Tuning a nanobody against a Polaribacter peptidase

The target is a C40 family peptidase from Polaribacter, or possibly one domain of it. The site combines a helical face with neighbouring strands and loops, and mixes hydrophobic side chains with charged ones.

Target sequence: MRKWYIVLLILSLVITSCSSTKNVNNSSRKRVNKTVSKVDRVVANALKYEGVKYRFGGTTTKGMDCSGIVYVSYLEENIQLPRISRDMAKRGRKIALKKAKKGDLLFFKTSKKGRGINHVGLIIAVSNGSIRFIHATTSKGVIISDLSQKYWKNAYVKTNRIL

Starting binder, a 118-residue nanobody: EVQLVESGGGLVQAGGSLRLSCAASGSISLGFLSRWYRQAPGKQRELVASIYDNGATDYVDSVKGRFTISRDNAENTLYLQMNSLKPEDTAVYYCWDVLTSGGFGSYWGQGTQVTVSS

Predicted complex (target, then binder):
């Protein structure tokens, strides 16, 4: 009881204060949230705008253009891209289409008389060769399209990765 | 045809609780992101809560601490547990998911009415 109790009490106090208190307090507070990747946050930001009407130069729920939705979605994650699709196409690194992933940018030339890239979309999902992307179109506003659709497949120019 | 179907809405007194469910029909899996939206009379549809496939969640400030979004990937079902309900929570609640396949666009449920009496 005398010397041995003091040693046992000191040893159990040291063990409990070093391990138990820290684990109990941290585990109860940290269990709630897992980390969302920056790529997933960018894509989730873009998906909030599905159904927004087209507006040239637009970046808000009152109307958006193709580069506007991409610009805002990345800006909300503190990544500022050029505002115009052809300048956006100079940022990041070029990715082979079969290596494309969620968050990558698809660039298009939709005008036969145009001088290059004039449209951009943001990849939201890649599954079994299917590539789905969100973009603003003049006819339907902000929609999700599949790259296998003949119009977009034929207009496709390149893929860039920002993140 | 792919459908999301909500259930569990109804009339409840202020301070009460409801649990909403949203089931994907067919053999289609929930995508990387699921959400609950709501639309009060005369208002625009608003985001309430989001859940990612890794279990991470996000909430609008007005429901934090009262509402809990969850999903069961094996059952392809999204849930919203709503506690401490207030009259301002009265709305049609819609589930939303990007789904792993099933064509173009995202997918919306038809909505379930939640009415909170004062």

Numbering runs sequentially along each chain, and CDR1 to CDR3 are the nanobody's binding loops. Every structure here is modelled, and every binding outcome is a prediction drawn from those models, not a measurement. Each round modifies the current lead, the best design so far.

Round 1. If we make L33S, do we lose affinity?

Result: Yes, predicted affinity falls sharply. In CDR1, L33 rests against target A44, whereas the serine variant has no reliable bound arrangement. A small polar group probably cannot cover this hydrophobic spot. Leucine stays.

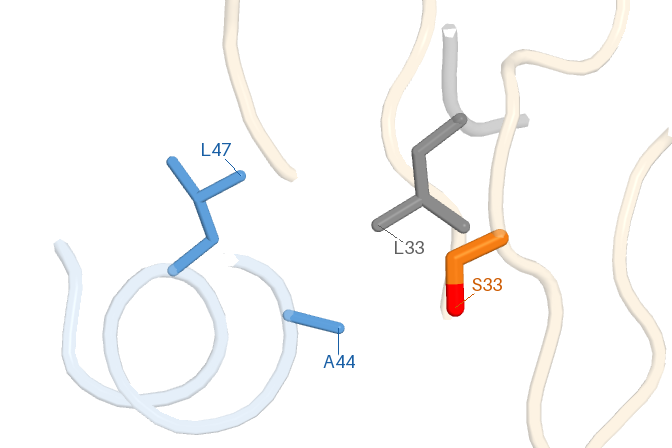
L33S near target A44 and L47, with the old side chain gray, the new one orange and target residues blue. These views use one predicted model apiece and draw its polar contacts as dashes; some don't hold up in repeat predictions, and the text doesn't count them.

Round 2. Are T57L, G103E and S106Y together a gain-of-affinity change?

Result: No, they greatly reduce predicted affinity. Beforehand, T57 in CDR2 has no stable partner, while in CDR3, G103 grazes target R132 and S106 hydrogen-bonds to target E50 through backbone and side chain. The variant cannot be placed confidently and is dropped. Bulky tyrosine may disrupt those bonds, though its effect is not isolated.

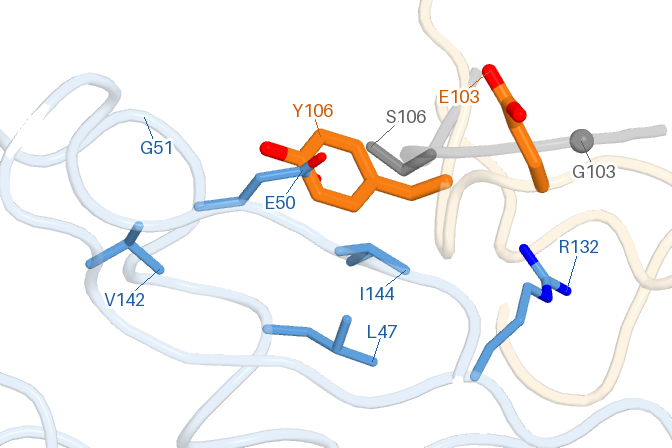
S106Y and G103E overlaid on the earlier pose, near target E50, R132 and I144.

Round 3. Is this binder improved by Y52W and G105S?

Result: It appears not; predicted binding worsens. In CDR2, Y52 lies against target V36, D40 and A44, but tryptophan loses D40. In CDR3, serine forfeits glycine's backbone hydrogen bond to target R132. Binder F32 also leaves target D40 and K102. Either larger residue may fit poorly, and neither is kept.

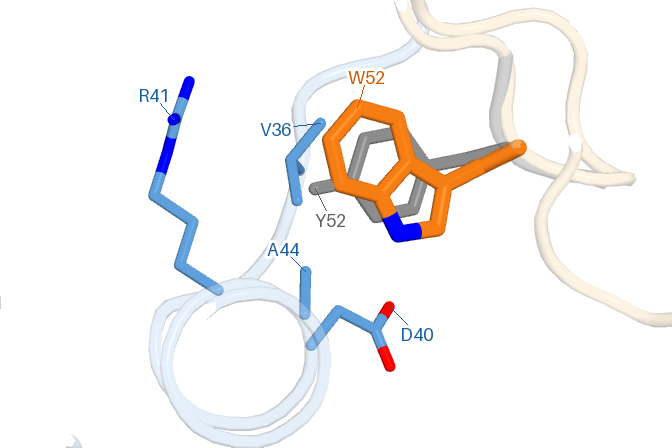
Y52W with target V36, D40, R41 and A44.

Round 4. After F104K, does the binder attach better than before?

Result: No, it is predicted to attach about as before. F104 in CDR3 leans on target S145 and D146, while lysine only brushes target I144. The ring seems dispensable, but the current lead stands.

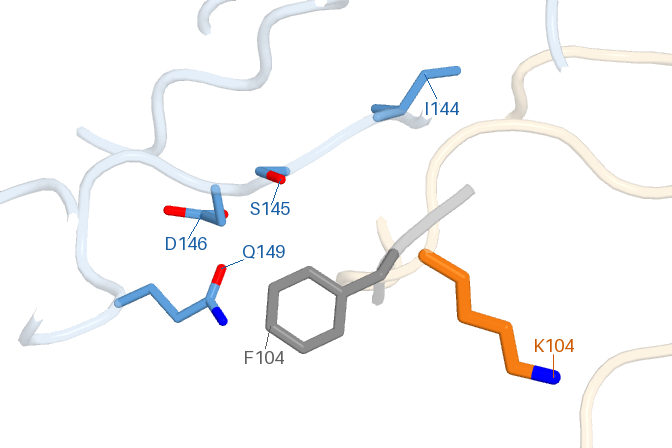
F104K with target I144, S145, D146 and Q149.

Round 5. How would you characterise the impact of T100E and S101G on the bound state?

Result: The modelled bound state is stabilised. In CDR3, T100 only skims target S127 and R132, whereas the longer glutamate hydrogen-bonds to S127. Position 101 stays in light contact, and binder V98 now meets target L47. Glutamate's reach or glycine's flexibility could be responsible. Both replacements are carried forward.

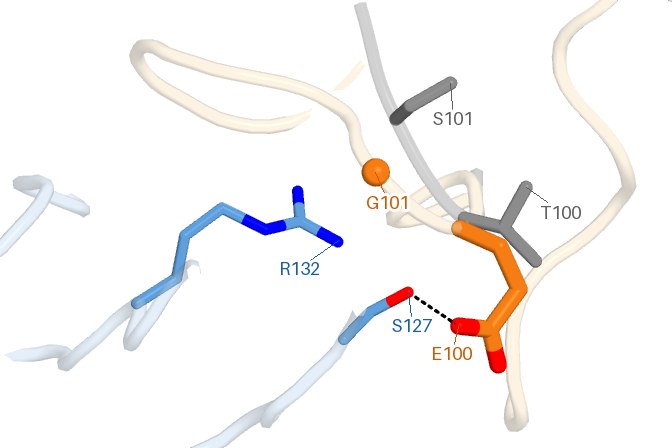
T100E and S101G with target S127 and R132.

Round 6. Do L30F, V98I and F104A make this a weaker binder?

Result: Not weaker; it is predicted to be stronger, in fact. Position 30 in CDR1 has no lasting contact either way. I98 keeps valine's packing against target L47 and its backbone bond to target R132. F104, by now resting on target Q149, becomes an alanine that grazes target I144, S145 and D146. The binder also shifts, and the contacts single out no cause. All three join the current lead.

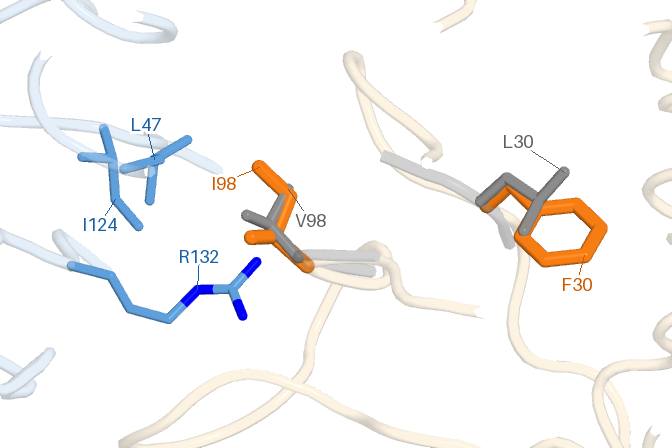
V98I and L30F, with target L47, I124 and R132.

Round 7. If we make Y52M, do we lose affinity?

Result: Yes, computed affinity falls steeply. Methionine keeps tyrosine's contacts with target V36 and D40 but misses A44. The binder moves, and its A56 leaves target K34. A flexible chain seems a poor substitute for the flat ring, so tyrosine stays.

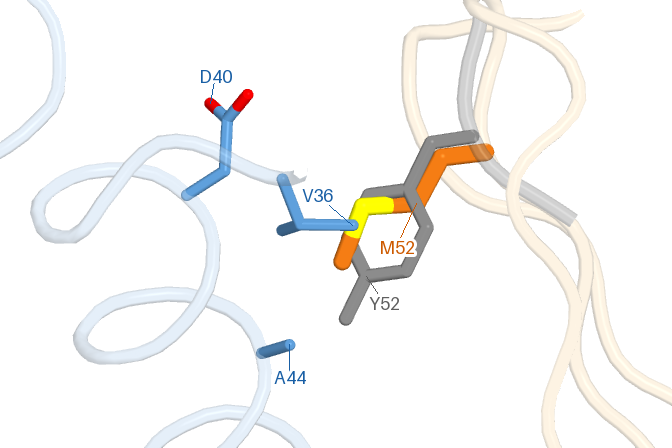
Y52M with target V36, D40 and A44.

Round 8. Is G102Q a gain-of-affinity replacement?

Result: No, predicted affinity is essentially unchanged. This CDR3 position trades a backbone bond to target R132 for packing against target S130. New backbone bonds, from binder G101 to target R132 and binder G103 to target D146, may compensate. The replacement is not adopted.

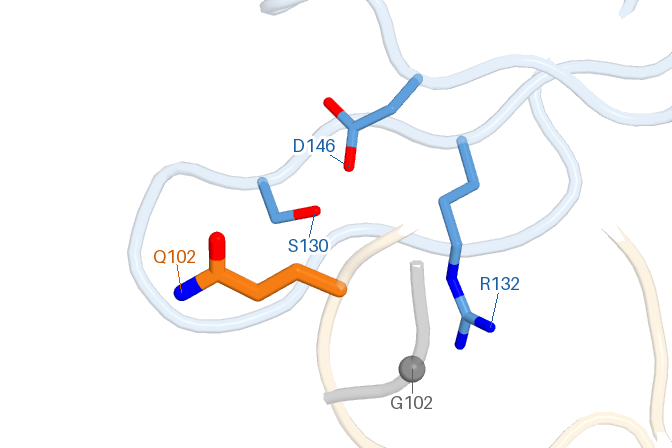
G102Q with target S130, R132 and D146.

Round 9. Is this binder improved by R35L and Y52F?

Result: It appears not; predicted binding worsens greatly. R35 in CDR1 hydrogen-bonds to the backbone of target A44, which leucine's side chain cannot do. Phenylalanine preserves tyrosine's packing partners. The binder shifts, gaining some contacts, but its F32 leaves target L47. The lost arginine bond is a plausible cause, although tyrosine's hydroxyl may matter too. Both are discarded.

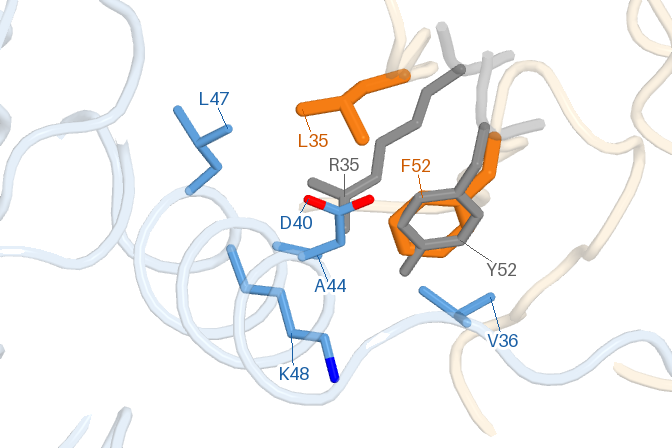
Y52F and R35L with target V36, D40, A44 and L47.

Round 10. Could you say whether the binder attaches better after G31S?

Result: Yes, it is predicted to attach better. Neither residue at this CDR1 position holds a steady contact, yet the binder resettles: its I98 meets target I124, and its G105 backbone gains a bond to target R132. Serine may act indirectly by restricting the loop's shape. It enters the current lead.

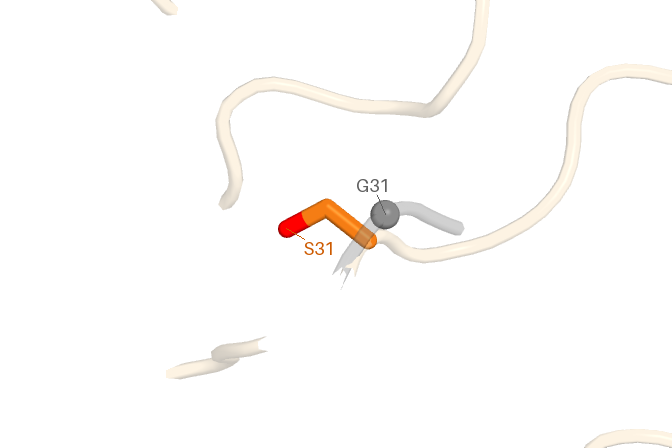
G31S, with no target residue near enough to draw.

Round 11. What impact do N54S, A56I and S106D have on the bound state?

Result: The modelled bound state is severely destabilised. In CDR2, N54 and A56 only brush the target around V36, while binder S106 bonds to target E50. The variant finds no dependable pose and is set aside. Aspartate could repel E50, though the other replacements may contribute.

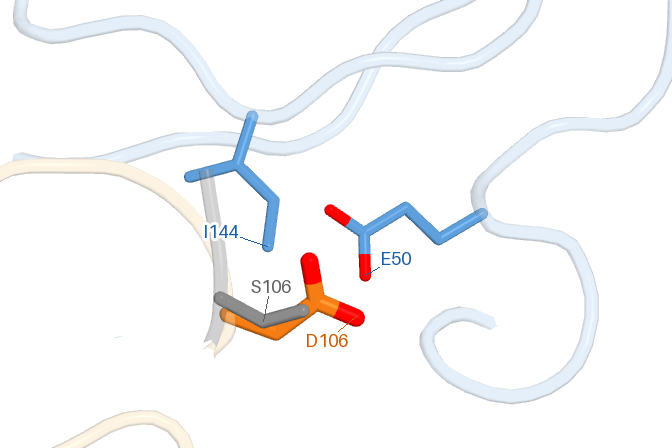
S106D overlaid on the earlier pose, near target E50 and I144.

Round 12. Might L33Y, R35N and I98P make this a weaker binder?

Result: Yes, a far weaker one is predicted. Y33 retains target A44 and adds L47, but the short N35 loses arginine's bond to the A44 backbone. P98 swaps target I124 for L47. Backbone bonds from binder G105 to target R132 and binder S106 to target E50 also disappear. Lost reach or proline's rigidity could explain this, and none of the three is kept.

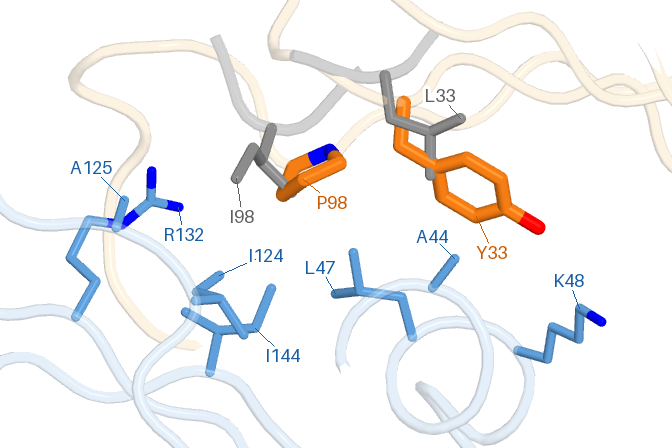
I98P and L33Y with target A44, L47, I124 and R132.

Round 13. If we make G102Q now that S31 is present, do we lose affinity?

Result: No, predicted affinity is roughly kept. Glutamine again loses glycine's bond to target R132, while binder G101 and G103 gain backbone bonds to target R132 and D146, respectively. The pose shifts, and binder S106 loses its backbone bond to target E50. The loop seems able to exchange bonds at little cost. G102 remains.

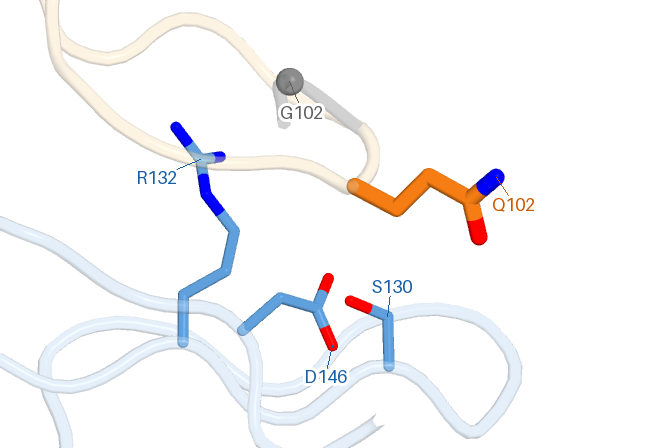
G102Q beside target S130, R132 and D146.

Round 14. Is L99R a gain-of-affinity replacement?

Result: No, it reduces predicted affinity drastically. This CDR3 position keeps its backbone bond to target R132, but binder G102 and S106 lose theirs to target R132 and E50. Similar losses are tolerated in round 13, so placing a positive charge near R132 may be the larger problem. Leucine stays.

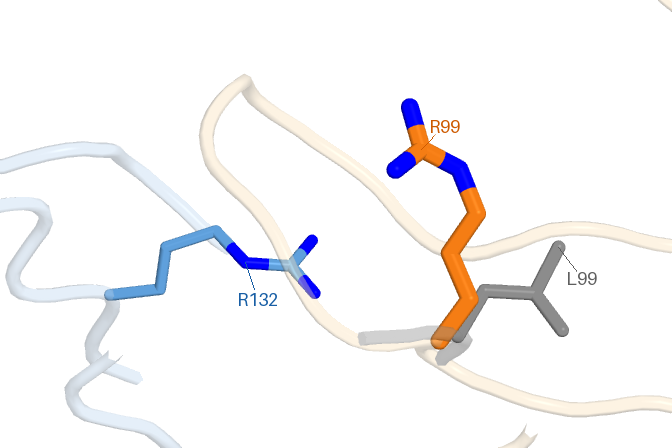
L99R with target R132.

Round 15. Is this binder improved by I98Q?

Result: It appears not; computed binding is much worse. Glutamine still lies against target I124 and also reaches L47, but loses the backbone bond to target R132. Binder G102, G105 and S106 lose backbone bonds to target R132, I144 and E50, respectively. A polar amide probably seats the loop poorly on this hydrophobic patch. Isoleucine is retained.

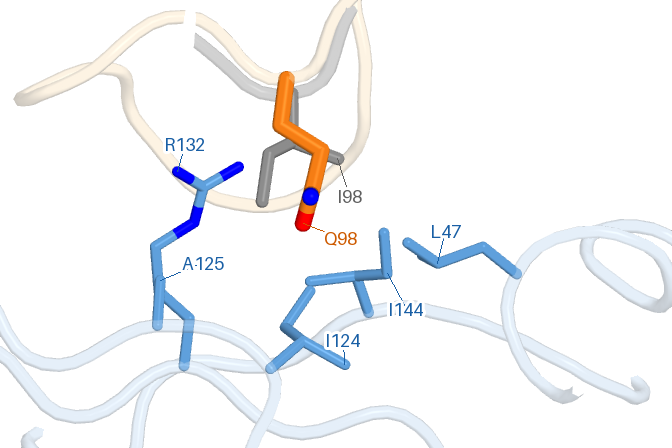
I98Q with target L47, I124, R132 and I144.

Round 16. After T57Q, does the binder attach better than before?

Result: No, it is expected to attach about as before. Neither side chain engages the target steadily, which may explain the indifference. The current lead keeps threonine.

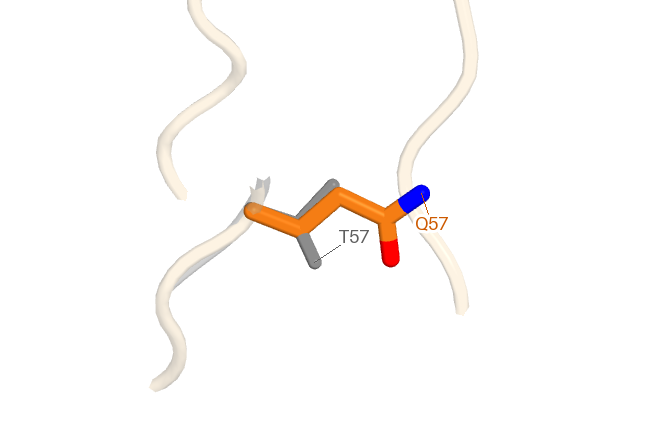
T57Q, with the old binder overlaid on the new pose and no target residue near enough to draw.

Round 17. How would you characterise the impact of R35Q, Y52R and G105A on the bound state?

Result: The modelled bound state is strongly destabilised. In the current lead, R35 bonds to target A44, Y52 covers target V36, D40 and A44, and the G105 backbone bonds to target R132 and I144. No trustworthy pose emerges afterwards, so the loss cannot be assigned to one replacement. All are dropped.

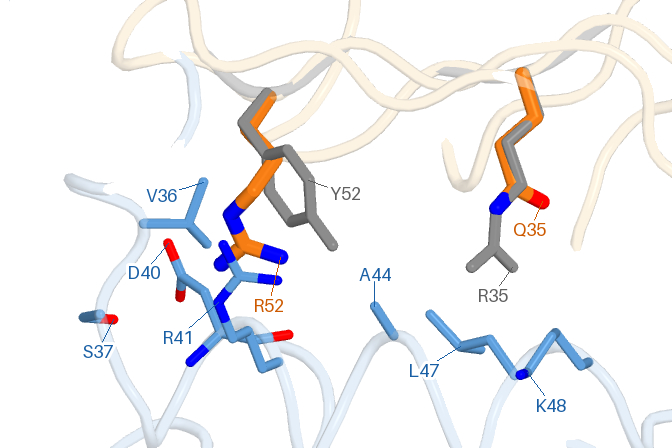
Y52R and R35Q overlaid on the earlier pose, near target V36, D40, A44 and L47.

The best design overall carries L30F, G31S, V98I, T100E, S101G and F104A. It is predicted to bind far better than the starting nanobody, with a confidently modelled interface.

Final sequence: EVQLVESGGGLVQAGGSLRLSCAASGSISFSFLSRWYRQAPGKQRELVASIYDNGATDYVDSVKGRFTISRDNAENTLYLQMNSLKPEDTAVYYCWDILEGGGAGSYWGQGTQVTVSS

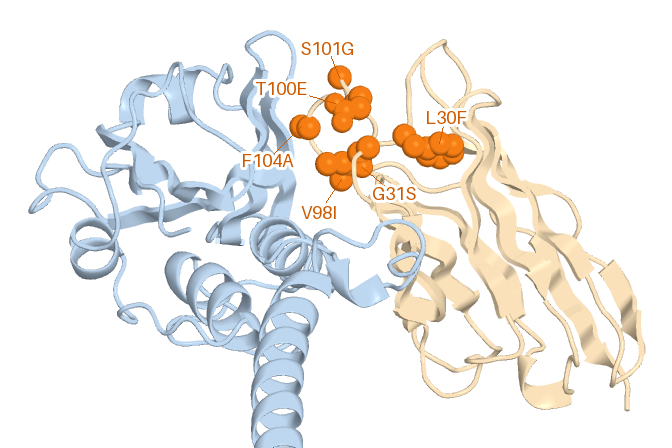
The final complex, with the target pale blue, the binder pale orange and side chains that differ from the start as orange spheres.

On the target's helical face, the predictions favor hydrophobic cover: binder F32 against target D40, V43, L47 and nearby K102, binder L33 on target A44, and binder W96 on target L47. They also favor tyrosine at binder position 52, spanning target V36, D40 and A44. A long hydrogen-bond donor, R35, appears to suit the A44 backbone, though it is never replaced alone.

Along the strands, the predictions favor a branched hydrophobic residue at binder position 98 against target I124, and a glycine-rich CDR3 whose backbone bonds to target R132 and I144, with binder S106 bonding to target E50. Binder S31 and the E100–G101 pair are worth keeping, while positions 57, 102 and 104 tolerate the replacements tried. The predictions argue against a small polar residue at binder position 33, methionine at 52, a polar side chain at 98 and positive charge at 99. With less certainty, since the evidence comes from combined replacements, they also discourage enlarging G105 or making position 106 bulky or acidic.